Researcher: The target is thioredoxin from Burkholderiaceae: MSTVPVDATAFFVFDMQALSAETFDAGLASAGDELAVVFFWGFECFNCEIAKKAMLAQPDVIRALGLKWFHSNVYEHRELGRRFTLHGVPTWFFFYRGKRLGRATGWHGIGQFEAAVAAARAKIRAAAPGESSAGPAD

The starting nanobody is: EVQLVESGGGLVQPGGSLTLSCAASGSTISNYPMAWYRQAPGKKRELVAGISPGGYTYYADSVKGRFTISRDNAKNSVYLQMNSLRAEDTAVYYCAVLELTPPVTPHWGQGTLVTVSS

Predicted structure:
Amino acid sequence: MSTVPVDATAFFVFDMQALSAETFDAGLASAGDELAVVFFWGFECFNCEIAKKAMLAQPDVIRALGLKWFHSNVYEHRELGRRFTLHGVPTWFFFYRGKRLGRATGWHGIGQFEAAVAAARAKIRAAAPGESSAGPAD
Amino acid sequence: EVQLVESGGGLVQPGGSLTLSCAASGSTISNYPMAWYRQAPGKKRELVAGISPGGYTYYADSVKGRFTISRDNAKNSVYLQMNSLRAEDTAVYYCAVLELTPPVTPHWGQGTLVTVSS
């Protein structure tokens, strides 16, 4: 009997695509020009379930971040844990056009998650100097 | 207000199949996450399968490989194909739409009874 049951509600409420080791790269590519986040989680993960509950309590805040969401159970897809050097769950990886931008380890509340997203977006802006010099104000 | 009406339940032998349907009225469901839950006597209502607006699916481990959730937006409907049914699948099955603004709670249909028994 699981002592920390998995609640999948957030996965389909926030339109999160499941990724396996086999589908990871092709699935991630479907994000196109969107900022992608991969939510790595696992069985018996209290903080993963706390994160999901926090997201479900503030769905408008989560949707306003404008992310393309993916998720993967690293107990089922242990190859991904090795590939991304995961030391625990939850862990959130940010990608843009398939390029790794960074990670956020653990769950420290919506405010810190928003800051992680902002940092990822800053990296996207820094990588597009023509857009920074000639593009519209953010 | 959305209204959900489940149908397709009944008595079936172990190993059999049923298709449950959920017809929505009062609002278009295409932009909402949808789910099937079930409740056996004396047990908590549990998530069986979910489908996102983008078509991504989730299944509880107990039904994975046997059940398939789908939606038909033209018919404003959600389906649950149940194959290889077992006695432990006996329950009232509920279609649900999940509200995306507070309160974030399922809005339930009335349910349809599935009984798996020899």

Modeller: All structures and binding outcomes here are computed predictions, not measurements.

Researcher: Numbering each chain sequentially, binder Val104 in CDR3 rests against target Pro59. Which way does p.Val104Ile move binding?

Modeller: Neither way appreciably, by prediction, so the starting design remains the incumbent. Isoleucine touches target Val13 and Leu56 instead, perhaps an even trade of hydrophobic contacts.

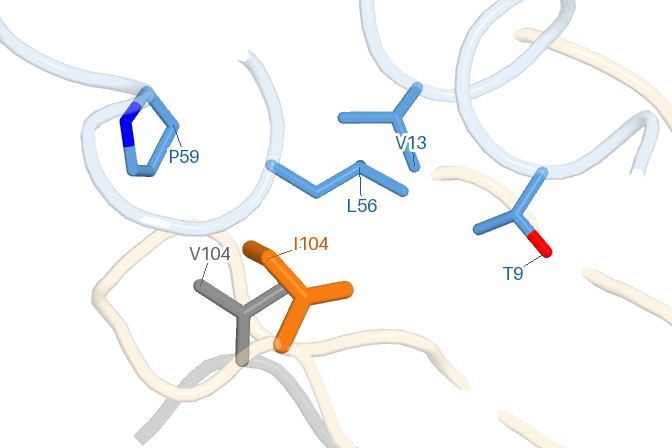
The p.Val104Ile change, old side chain gray and new orange, with target Val13, Leu56 and Pro59 in blue. These views use one predicted model apiece and draw its polar contacts as dashes; the discussion ignores those that don't recur across predictions.

Researcher: Binder Leu98 in CDR3 lies against target Phe12 and Val13. Will p.Leu98Glu let the binder engage more strongly?

Modeller: No, it is predicted to engage far less strongly. No reliable pose emerges. Burying a carboxylate against this nonpolar helix face probably costs too much.

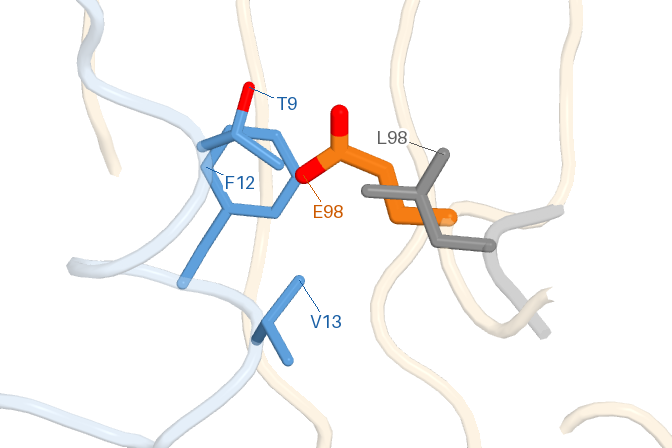
The p.Leu98Glu variant overlaid on the incumbent's pose, with target Phe12 and Val13.

Researcher: Binder Gly50 in CDR2 only grazes target Phe12. Is p.Gly50Tyr worth pursuing?

Modeller: No, its computed binding is much worse. Its placement is uncertain, but glycine may leave room for target Phe12 that a tyrosine ring would fill.

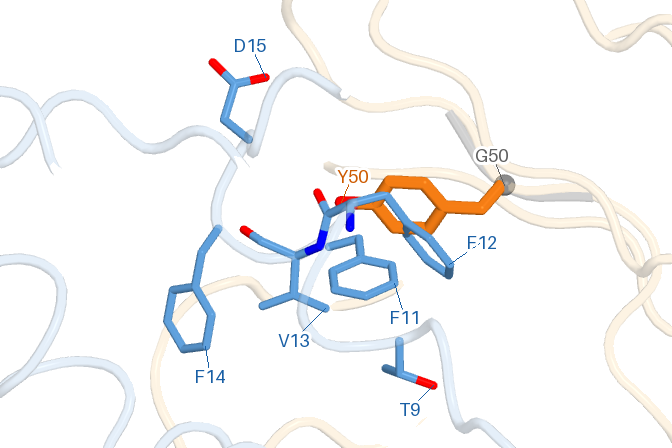
The p.Gly50Tyr variant overlaid on the incumbent's pose, with target Phe11, Phe12 and Val13.

Researcher: Binder Ser52 in CDR2 touches target Phe12 and hydrogen-bonds to target Asp15. Could p.Ser52Phe weaken the interaction?

Modeller: Yes, it is expected to weaken it greatly, leaving no well-defined complex. Phenylalanine lacks the hydroxyl for that bond and probably crowds the site.

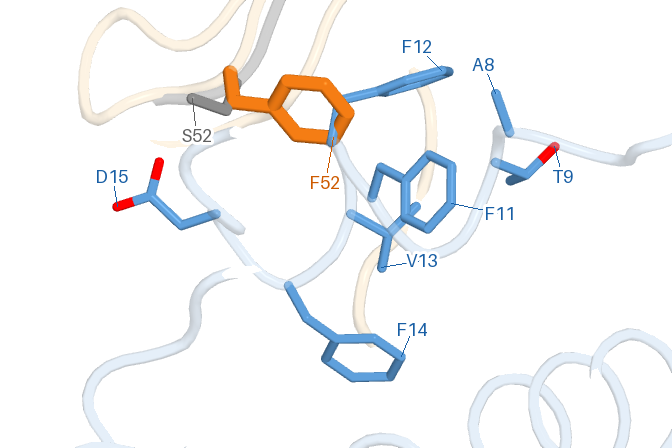
The p.Ser52Phe variant overlaid on the incumbent's pose, with target Phe12 and Asp15.

Researcher: Binder Gly54 in CDR2 hydrogen-bonds through its backbone to target Asp15. Claim: p.Gly54Trp binds better than the incumbent. Agree or disagree?

Modeller: Disagree; modelled binding is far worse, with no dependable pose. Glycine may allow a tight turn that aims the backbone at Asp15, a shape tryptophan would resist.

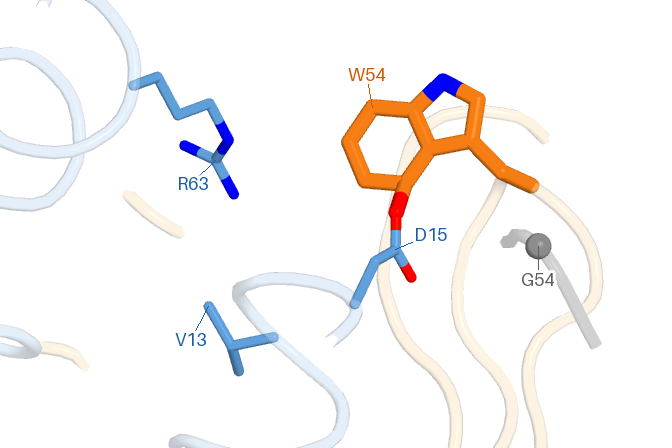
The p.Gly54Trp change, with target Val13, Asp15 and Arg63.

Researcher: Binder Tyr58 in CDR2 contacts target Ala8. In which direction does p.Tyr58Lys shift binding?

Modeller: Sharply downward in the prediction. The new contacts cannot be placed reliably, but a charged tip probably suits this nonpolar patch poorly.

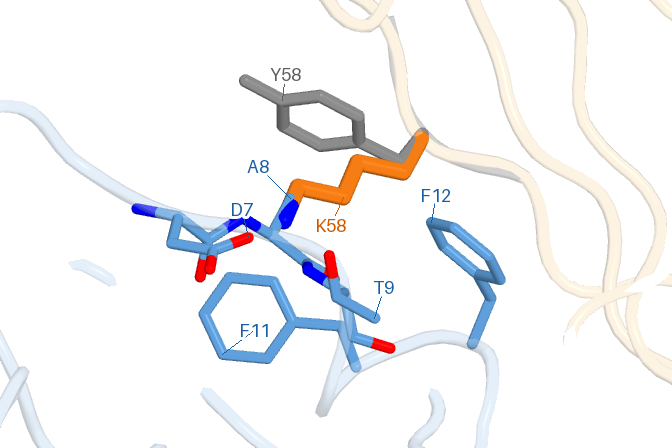
The p.Tyr58Lys variant overlaid on the incumbent's pose, with target Ala8, Phe11 and Phe12.

Researcher: Binder Pro102 in CDR3 has no consistent target contact. Will p.Pro102Thr strengthen engagement?

Modeller: Yes, predicted engagement is far stronger, and this variant becomes the incumbent. Threonine only brushes target Ala57, Pro59 and Asp60, too lightly to explain the gain. Removing proline's constraint may let the loop settle better.

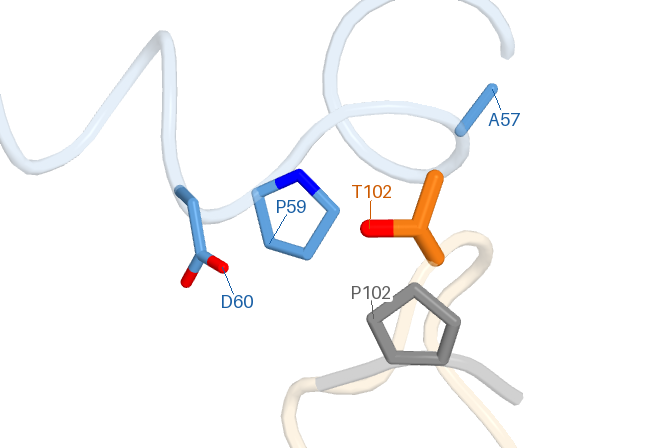
The p.Pro102Thr change, with target Ala57, Pro59 and Asp60.

Researcher: Binder Tyr56 in CDR2 lies along target Asp15, Met16 and Gln17, hydrogen-bonding to target Gln17 and Lys68. Is p.Tyr56Asn worth pursuing?

Modeller: No, it is predicted to bind worse. Asparagine still touches target Met16 and Gln17 and bonds to Asp15, which apparently cannot make up for the ring and its original hydrogen bonds.

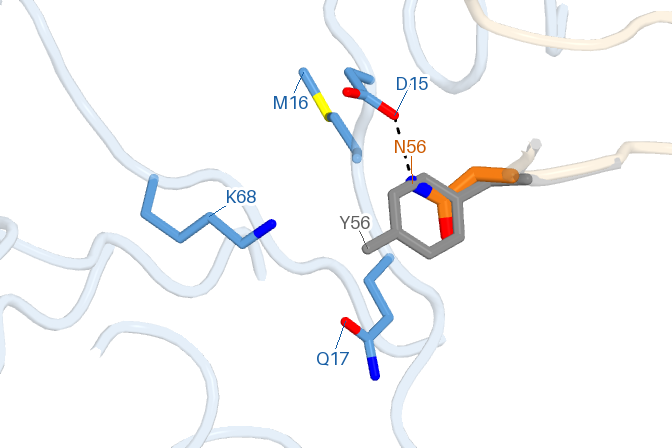
The p.Tyr56Asn change, with target Asp15, Met16, Gln17 and Lys68.

Researcher: Binder Pro103 in CDR3 sits against target Ala57. Could p.Pro103Ile weaken the interaction?

Modeller: Yes, a large weakening is predicted. Isoleucine merely skims target Leu56, Ala57 and Pro59. This proline may hold the loop in a shape that fits the helix.

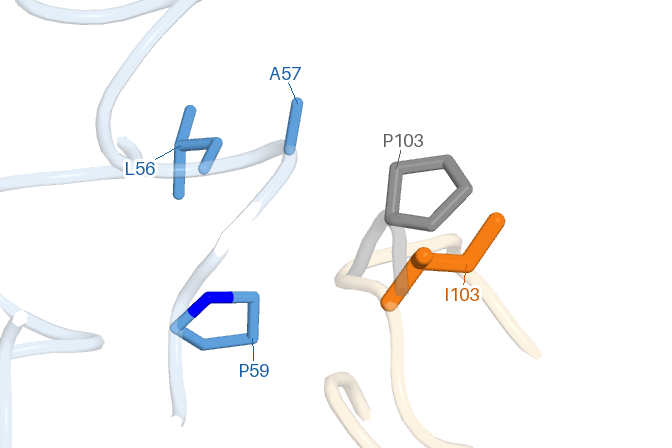
The p.Pro103Ile change, with target Leu56, Ala57 and Pro59.

Researcher: Back to binder Tyr58, against target Ala8. Claim: p.Tyr58Met is a better binder than the incumbent. Agree or disagree?

Modeller: Disagree; computed binding is about equal, so tyrosine stays. Methionine contacts target Ala8, Phe11 and Phe12. Taken with the lysine variant, this suggests the site accepts a flexible side chain if it is hydrophobic.

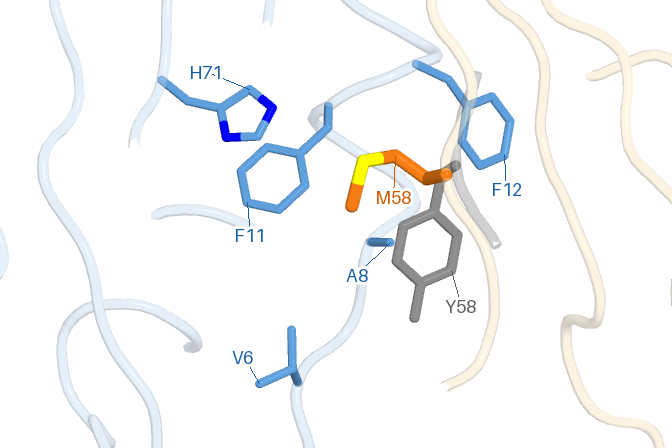
The p.Tyr58Met change, with target Ala8, Phe11 and Phe12.

Researcher: With Thr102 in place, binder Val104 touches target Val13, Leu56 and Pro59, and shares a backbone hydrogen bond with Leu56. Which way does p.Val104Ile move binding now?

Modeller: Downward: predicted binding deteriorates. Isoleucine keeps that bond and touches target Leu56 and Pro59 but not Val13, while binder Pro103 loses its contact with target Ala57. The loop may now fit too closely for the extra bulk it tolerates in the starting design.

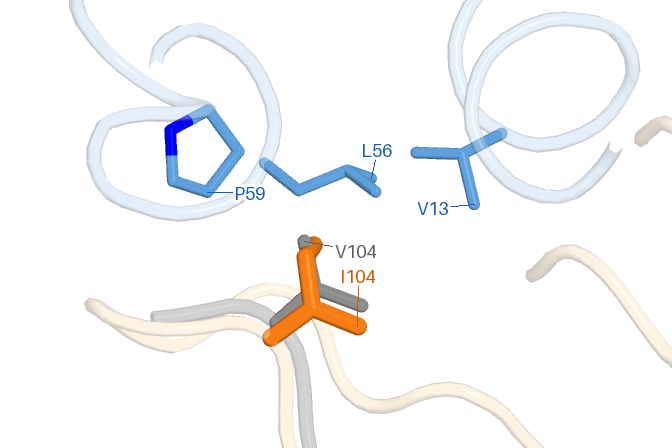
The p.Val104Ile change, with target Val13, Leu56 and Pro59.

Researcher: Binder Pro53 in CDR2 lightly touches target Phe12 and Asp15. Will p.Pro53Asn let it engage more strongly?

Modeller: No, far less strongly as modelled. Asparagine keeps only a glancing contact with target Asp15. So small a difference hardly explains the drop; proline may brace the turn between binder Ser52 and Gly54.

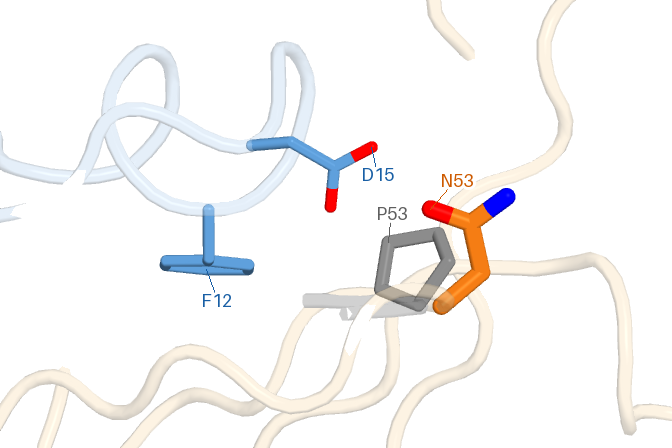
The p.Pro53Asn change, with target Phe12 and Asp15.

Researcher: Binder Ser52 still meets target Phe12 and bonds to target Asp15. Is p.Ser52Trp worth pursuing?

Modeller: No, it is expected to bind much worse, and no convincing pose appears. As with phenylalanine, the likely causes are excess bulk and a lost hydrogen bond, which these variants cannot separate.

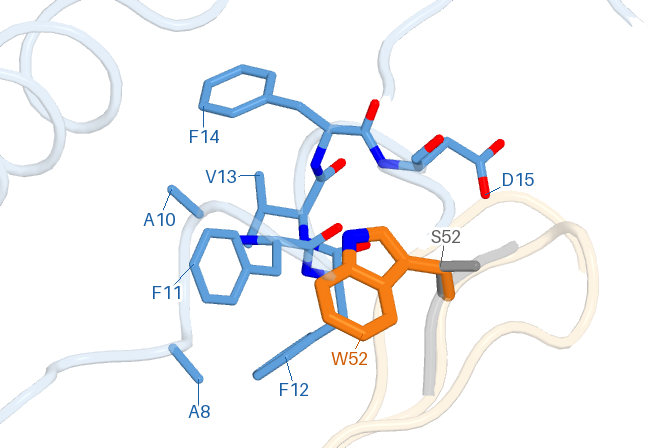
The p.Ser52Trp variant overlaid on the incumbent's pose, with target Phe12 and Asp15.

Researcher: Binder Tyr56 spans target Asp15 to Gln17 and bonds to target Gln17 and Lys68. Could p.Tyr56Glu weaken the interaction?

Modeller: Yes, the predicted weakening is large. Glutamate touches only target Gln17, and a new salt bridge between binder Lys64 and target Glu76 does not compensate. Like asparagine it gives up the ring, and repulsion from target Asp15 may explain why it fares worse still.

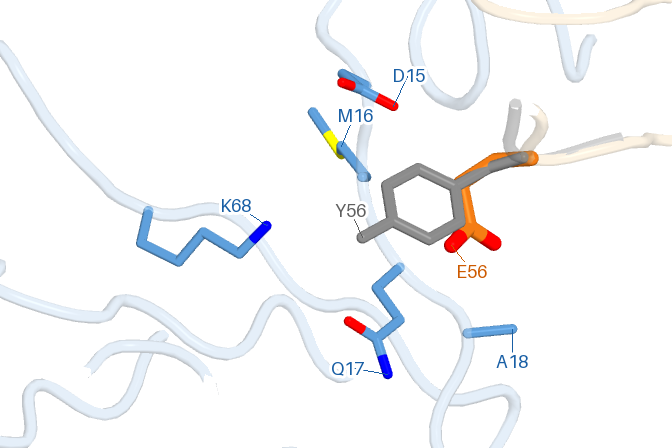
The p.Tyr56Glu change, with target Asp15, Met16, Gln17 and Lys68.

Researcher: Binder Leu100 in CDR3 leans on target Pro59 and Arg63. Claim: p.Leu100Tyr binds better than the incumbent. Agree or disagree?

Modeller: Agree; it is predicted to bind far better and becomes the incumbent. Tyrosine keeps those contacts, reaches target Val13 and hydrogen-bonds to its backbone. The ring probably preserves the packing while the hydroxyl adds an anchor, bridging two target helices.

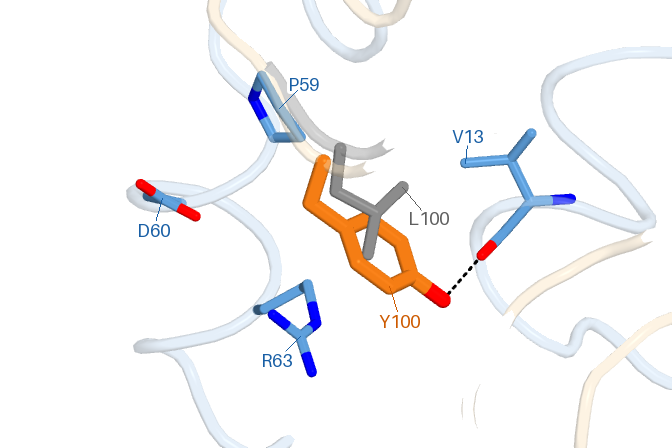
The p.Leu100Tyr change, with target Val13, Pro59 and Arg63.

Researcher: Which design is best overall?

Modeller: The p.Leu100Tyr/p.Pro102Thr variant, with a confidently modelled interface and far better predicted binding than the start: EVQLVESGGGLVQPGGSLTLSCAASGSTISNYPMAWYRQAPGKKRELVAGISPGGYTYYADSVKGRFTISRDNAKNSVYLQMNSLRAEDTAVYYCAVLEYTTPVTPHWGQGTLVTVSS

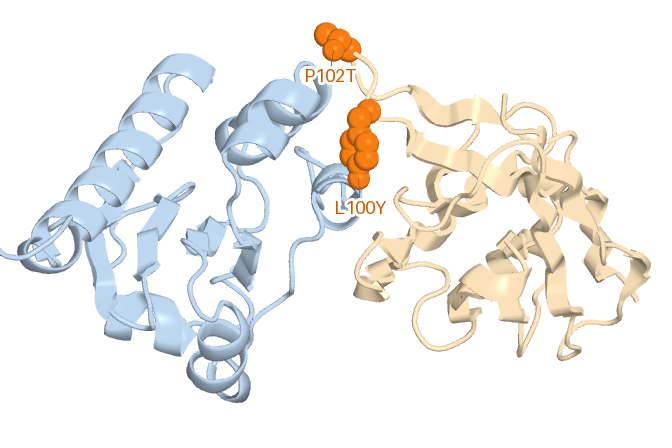
The final complex, target pale blue and binder pale orange, with the p.Leu100Tyr/p.Pro102Thr side chains as orange spheres.

Researcher: What does this target want from a binder?

Modeller: The predictions favor a nonpolar cradle for target Phe12 and Val13, formed by binder Pro33, Ala35, Leu47 and Leu98, with Gly50 apparently leaving room. Binder position 58 suits tyrosine or methionine. In the final design its tyrosine contacts target Ala8, Phe11, Phe12 and His71, and hydrogen-bonds to His71 and the Met16 backbone.

Around target Asp15, they favor the binder's small, polar Ser52, the Pro53 and Gly54 turn, and Tyr56, whose ring and hydroxyl supply both packing and hydrogen bonds. In CDR3, they favor Tyr100 spanning the helices, threonine over proline at 102, proline at 103 and a compact valine at 104.

They disfavor glutamate at binder positions 56 and 98, lysine at 58, and large rings at 50, 52 and 54. Each loop proline needs judging separately, since sparse contact says little about whether it can be replaced.